# Mutational notes on a minibinder for a TnsA N-terminal domain

A tyrosine stood at the start of the target strand that this minibinder was modelled against, offering a broad aromatic face beside threonines and isoleucines. The target was the TnsA endonuclease N-terminal domain-containing protein from *Pseudomonas*. All structures and binding outcomes below were computed; none was measured in the laboratory.

Target sequence: MCESLLEAAFCLELERRRDVLYYLIHPYTITIAAIKVSYTPDFEITFVSGEQQLAEVKNDQSMECQRVRIRLSKIVELLGEQNCLLECLPLHHFYHTTRTGNLEYLYYHAYNDDGRTDAAIQKYLHQQPRSVPLRQLMVNTFPFTAIAHALFYNAIHCNLRKPITGETMVWIQ

Starting binder, 63 residues: MSKILKALEEMGLTNVILFEPDDPTIPVQVEVLDEDGNVERYEVYEVPQGKKEYTASDFTRVQ

That tyrosine was Y28 of the target, followed by T29, I30, T31 and I32. Loop residues H26, P27, A33, N83 and C84 and helix residues L78, L79, E81 and Q82 completed the site. In the starting model, binder V16, L18 and E20 formed backbone-to-backbone hydrogen bonds with target A33, T31 and T29. Binder F19 lay against Y28 and I30, and binder L33 against Q82. This design was the first incumbent.

## Step 1: L18N and F19W

Both mutations fell on the binder's first strand. L18 held T31 through its backbone, while the F19 ring covered Y28 and I30. Predicted affinity decreased sharply, and the incumbent stayed. The variant's contacts could not be modelled reliably. Swapping a greasy residue for polar asparagine may have contributed, though the bulkier tryptophan was not tested separately.

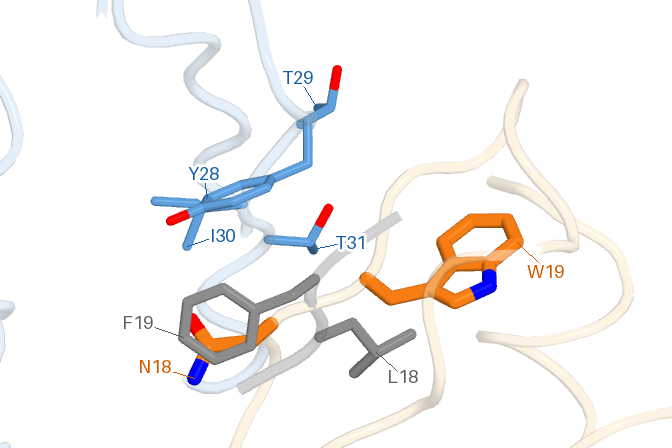
The L18N and F19W variant is laid onto the earlier design's pose, with old side chains gray, new ones orange and target residues Y28, T29, I30 and T31 blue. These views use one predicted model apiece and draw its polar contacts as dashes; some don't hold up in repeat predictions, and the text doesn't count them.

## Step 2: L5H and V16Y

L5, on the binder's helix, grazed T31 and A33; V16, in the loop before strand 1, paired with A33 by backbone. The pair was predicted to weaken binding, so the incumbent was kept. No dependable placement emerged for either new residue. Both were larger or more polar than what they replaced, which may have suited small A33 poorly.

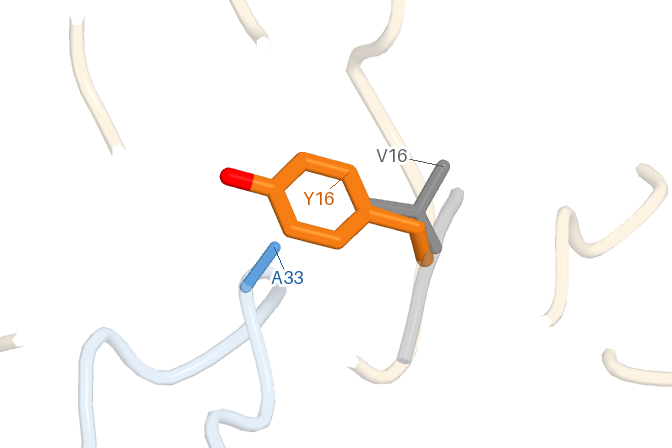
V16Y is shown beside target residue A33.

## Step 3: L18P, I26R and Q63R

L18 again supplied the backbone bond to T31, whereas I26, in a loop, and Q63, on strand 4, had no steady target contact. Together these mutations brought a large drop in predicted affinity, and the incumbent was retained. The new contacts were unresolved. Proline lacks the backbone N–H of other residues, a plausible handicap in a paired strand, but the two arginines were never separated from it.

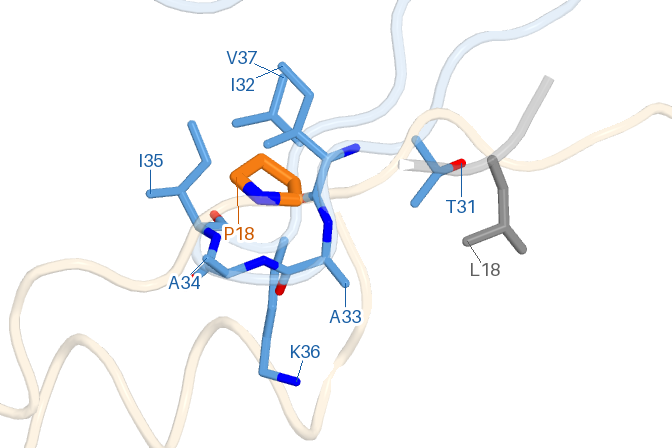
The L18P variant is laid onto the earlier design's pose, near target residues T31 through V37.

## Step 4: F19L, E20F and L33F

F19 covered Y28 and I30, E20 paired with T29 through its backbone, and L33 on strand 2 rested against Q82. Binding was predicted to weaken greatly; the incumbent held. The model gave no trustworthy contacts for the variant. Losing the aromatic ring opposite Y28 was one possible cause among three.

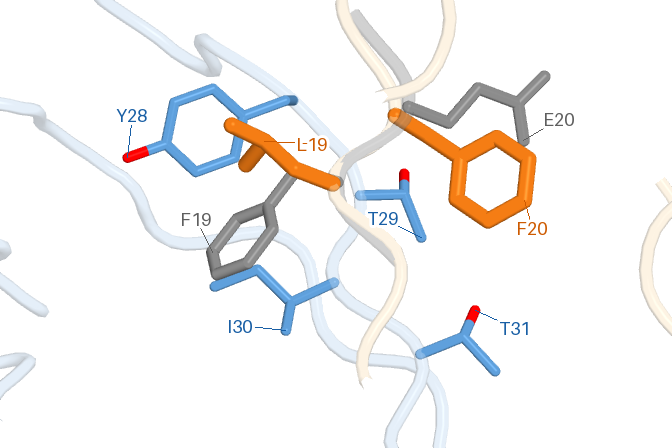
F19L and E20F are laid onto the earlier design's pose, with target residues Y28, T29, I30 and T31.

## Step 5: M1Q, I17T and L33F

M1 brushed T31, I17 lightly met I30, T31 and Q82, and L33 sat against Q82. This combination, too, was predicted to weaken binding by a wide margin, leaving the incumbent in place. Its interface could not be assigned with confidence. Two of the mutations replaced hydrophobic side chains with polar ones, a likely cost beside I30.

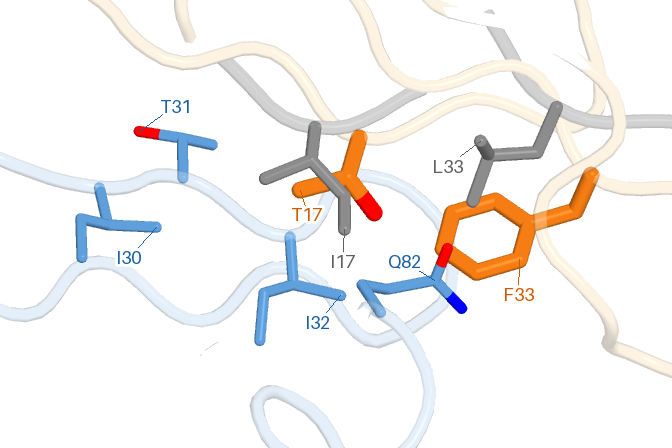
I17T and L33F are laid onto the earlier design's pose, with target residues I30, T31, I32 and Q82.

## Step 6: I26V, Q29F and E31L

None of these binder residues, I26 in a loop or Q29 and E31 on strand 2, had a steady target contact. Predicted affinity increased, and the triple mutant became the incumbent. L31 now grazed L78, while V26 and F29 still made no steady contact. Elsewhere, L5 settled against A33 and D22 gained a backbone pairing with P27, although L33 lost Q82. Removing a charge near L78 may have helped, but the three mutations were not separated.

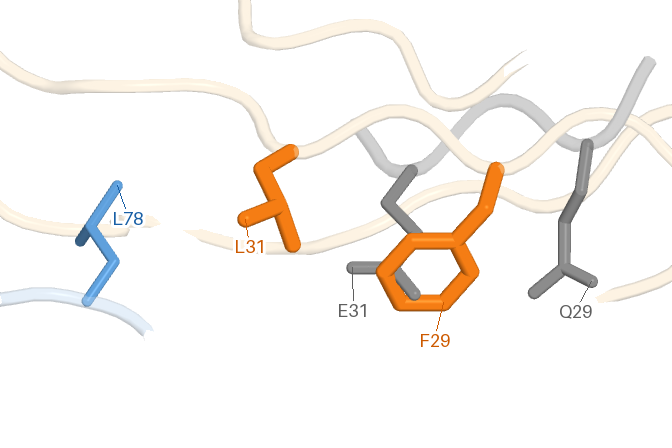
E31L and Q29F are shown near target residue L78.

## Step 7: L13F and D22S

L13 sat in a loop without steady target contact; D22, in the loop after strand 1, paired with P27 through its backbone. The double mutant was predicted to strengthen binding and replaced the incumbent. S22 kept the P27 pairing and added a side-chain hydrogen bond to the backbone of H26. F13 stayed clear of the target. The pose also shifted: the N15 backbone now bonded to Q82, and I17 lay against L79 and Q82. These gains fit the result, but neither mutation could be credited alone.

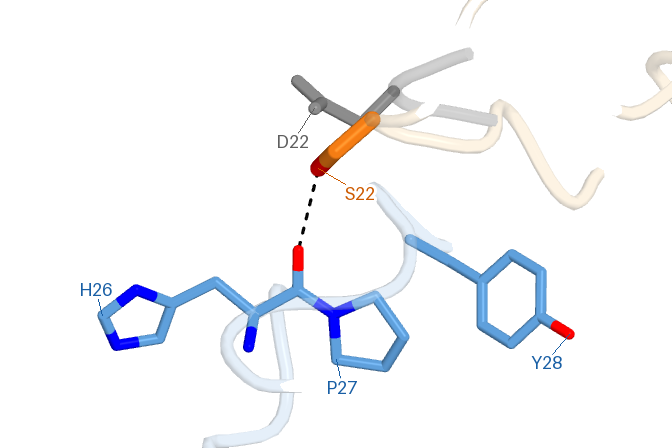
D22S is shown with target residues H26, P27 and Y28.

## Step 8: L18E, P21R and V39S

In the new incumbent, L18 still paired with T31, P21 on strand 1 lay against Y28, and V39 on strand 3 covered Q82 and N83. The three changes produced a steep fall in predicted affinity, and the incumbent remained. E18 kept its backbone bond and R21 still met Y28, but S39 only skimmed Q82, and S22 lost its bonds to H26 and P27. The smaller, polar serine probably covered the Q82 region less well.

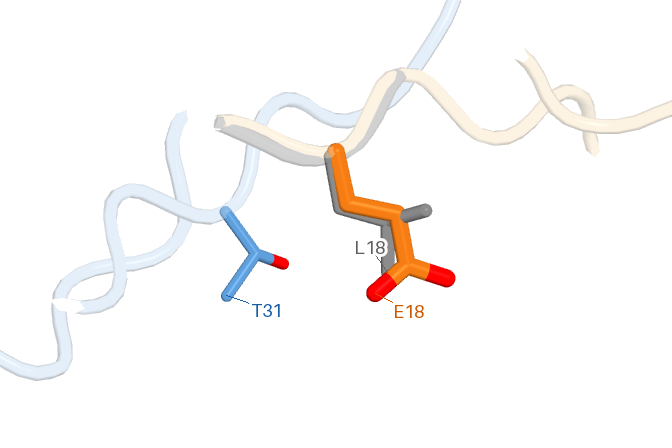
L18E is shown beside target residue T31.

## Step 9: L18I and F19Y

L18 contributed its usual backbone bond, and F19 now reached Y28, I30 and C84. Predicted affinity again decreased by a large amount; the incumbent was unchanged. I18 preserved the T31 bond and Y19 kept Y28 and I30, but C84 was lost. The pose moved, trading the N15 bond to Q82 and the I17 contacts with L79 and Q82 for others. The added tyrosine hydroxyl may have fitted badly near C84.

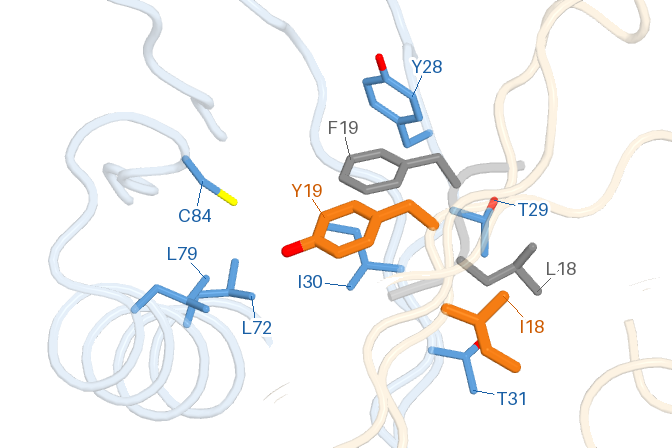
F19Y and L18I are shown with target residues Y28, T29, I30, T31, L72, L79 and C84.

## Step 10: E20D and L31M

E20 paired with T29 through its backbone, and L31 had come to lie against Q82. The pair was predicted to weaken binding, so the incumbent stood. D20 retained its bond, but M31 had no steady contact, and N15 and I17 lost their hold on Q82 and L79. A new salt bridge between binder E9 and target K36 evidently did not make up for those losses.

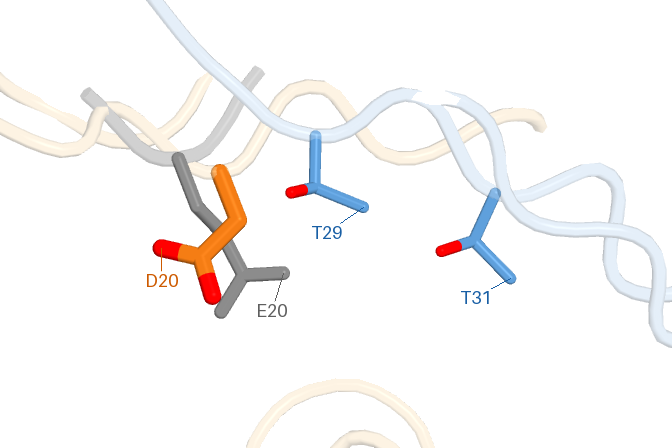
E20D is shown with target residues T29 and T31.

## Step 11: L18A and V39G

L18 again met T31 by backbone, and V39 covered Q82 and N83. Binding was predicted to weaken severely, and the incumbent carried on. A18 kept the T31 bond, but G39 touched nothing steadily; N15 and I17 also lost Q82. Both mutations removed hydrophobic bulk, the likeliest common thread.

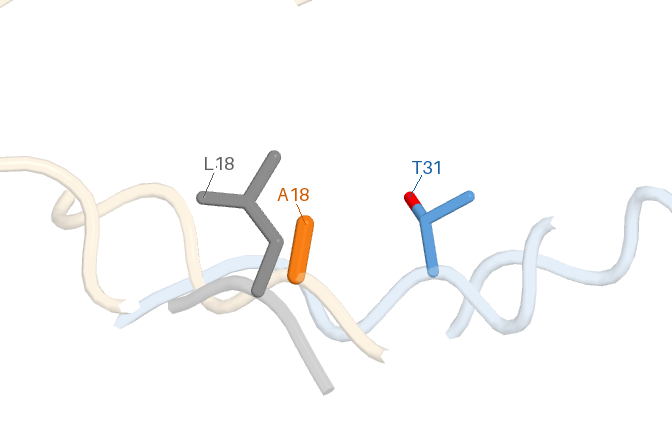
L18A is shown beside target residue T31.

## Step 12: E20N, F29S and L31G

E20 paired with T29, F29 now lay against Y28, and L31 against Q82. Predicted affinity dropped heavily, and the incumbent was not replaced. N20 kept its backbone bond, but S29 and G31 made no steady contact, P21 let go of Y28, and V39 lost N83. Stripping hydrophobic surface from strand 2 probably exposed Y28 and Q82.

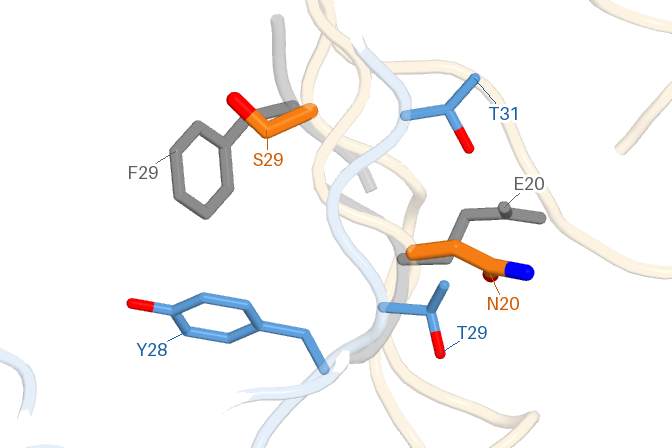
E20N and F29S are shown with target residues Y28, T29 and T31.

## Step 13: S22K, T25S and V28T

S22 bonded to H26 by side chain and P27 by backbone; T25 and V28, both in loops, had no steady contact. Predicted affinity was essentially unchanged, and the incumbent was kept. K22 retained the P27 pairing but not the H26 bond, while S25 and T28 remained without steady contact. The H26 bond therefore seemed dispensable, at least in this combination.

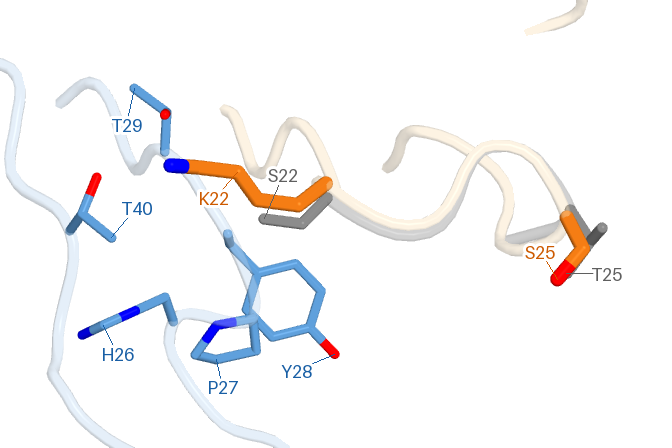
S22K and T25S are shown with target residues H26, P27, Y28, T29 and T40.

## Step 14: L5M, L18M and P21L

L5 grazed T31 and A33, L18 paired with T31, and P21 rested on Y28. A large predicted loss of affinity followed, and the incumbent persisted. No firm contacts could be read from the model. All three replacements were hydrophobic, so polarity did not explain the loss, and the cause stayed open.

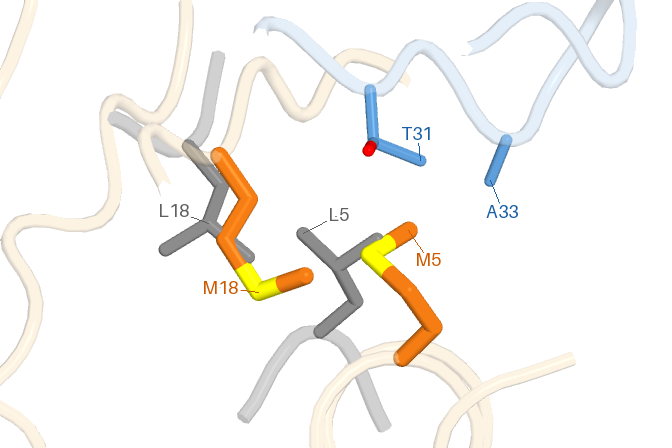
L18M and L5M are shown with target residues T31 and A33.

## Step 15: L18R and E20K

L18 and E20 were bound to T31 and T29 through their backbones. The double mutant was predicted to weaken binding drastically, and the incumbent survived. Its interface was too uncertain to describe. Two added positive charges on one strand, one replacing a negative charge, may have been unfavorable.

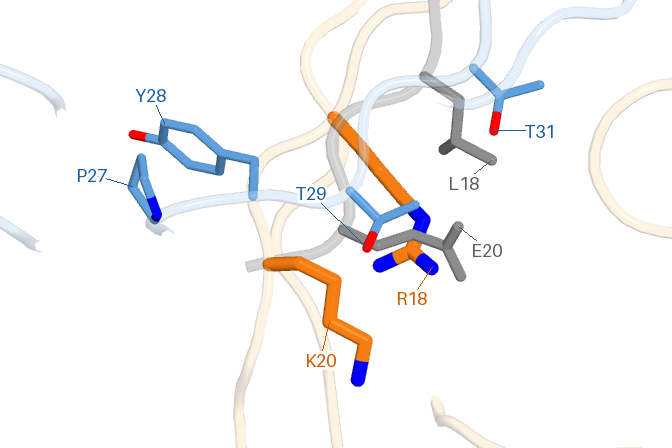
L18R and E20K are laid onto the earlier design's pose, with target residues P27, Y28, T29 and T31.

## Step 16: N15L, I17V and F19Y

N15 bonded to Q82 through its backbone, I17 lay against L79 and Q82, and F19 covered Y28, I30 and C84. Predicted affinity fell markedly once more, leaving the incumbent as it was. The variant's contacts were not reliably resolved. Valine is smaller than isoleucine and may have filled the space by L79 less fully, but the mutations came together.

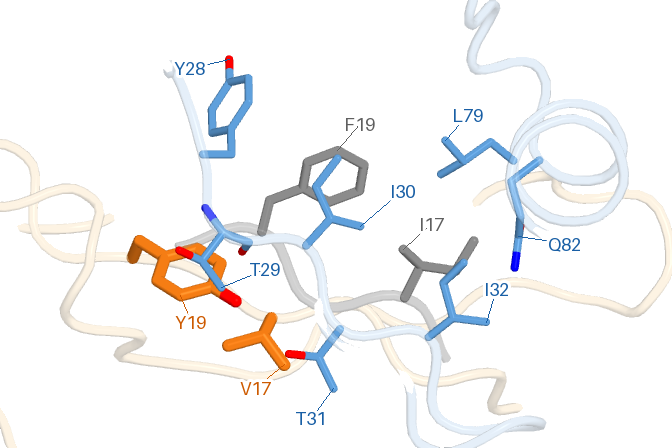
F19Y and I17V are laid onto the earlier design's pose, with target residues Y28, T29, I30, T31, I32, L79 and Q82.

## The final design and its lessons

The overall best was the incumbent set at step 7, carrying L13F, D22S, I26V, Q29F and E31L. Its predicted affinity was far higher than that of the start, and its modelled interface was confident.

Final binder: MSKILKALEEMGFTNVILFEPSDPTVPVFVLVLDEDGNVERYEVYEVPQGKKEYTASDFTRVQ

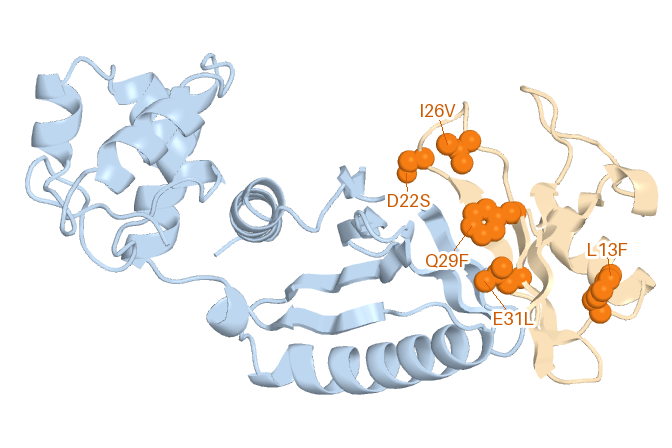
The whole final complex is shown with the target pale blue, the binder pale orange and side chains that differ from the start as orange spheres.

The predictions favored a binder strand running along target residues T29 to A33, held by the backbones of V16, L18 and E20. Those bonds alone were not enough: several variants kept them and still fared far worse. Every replacement at L18, whether polar, charged, small or hydrophobic, accompanied a large predicted loss, so leucine was the safest choice there, although it was never varied alone.

Around Y28, the predictions favored phenylalanine at position 19; tryptophan, leucine and tyrosine all appeared in much weaker combinations. Proline at 21 and phenylalanine at 29 added hydrophobic cover. Near L79, Q82 and N83, they favored isoleucine at 17, leucine at 31 and 33, and valine at 39. Serine or glycine at 39, and glycine at 31, coincided with lost contacts and large predicted losses.

Position 22 was more forgiving, with serine and lysine faring about equally in their respective combinations. What the predictions advised against was trimming or adding polarity to the hydrophobic patches over Y28 and Q82, and changing L18 or F19. Since mutations were tested in groups, these remain preferences rather than proven single-residue effects.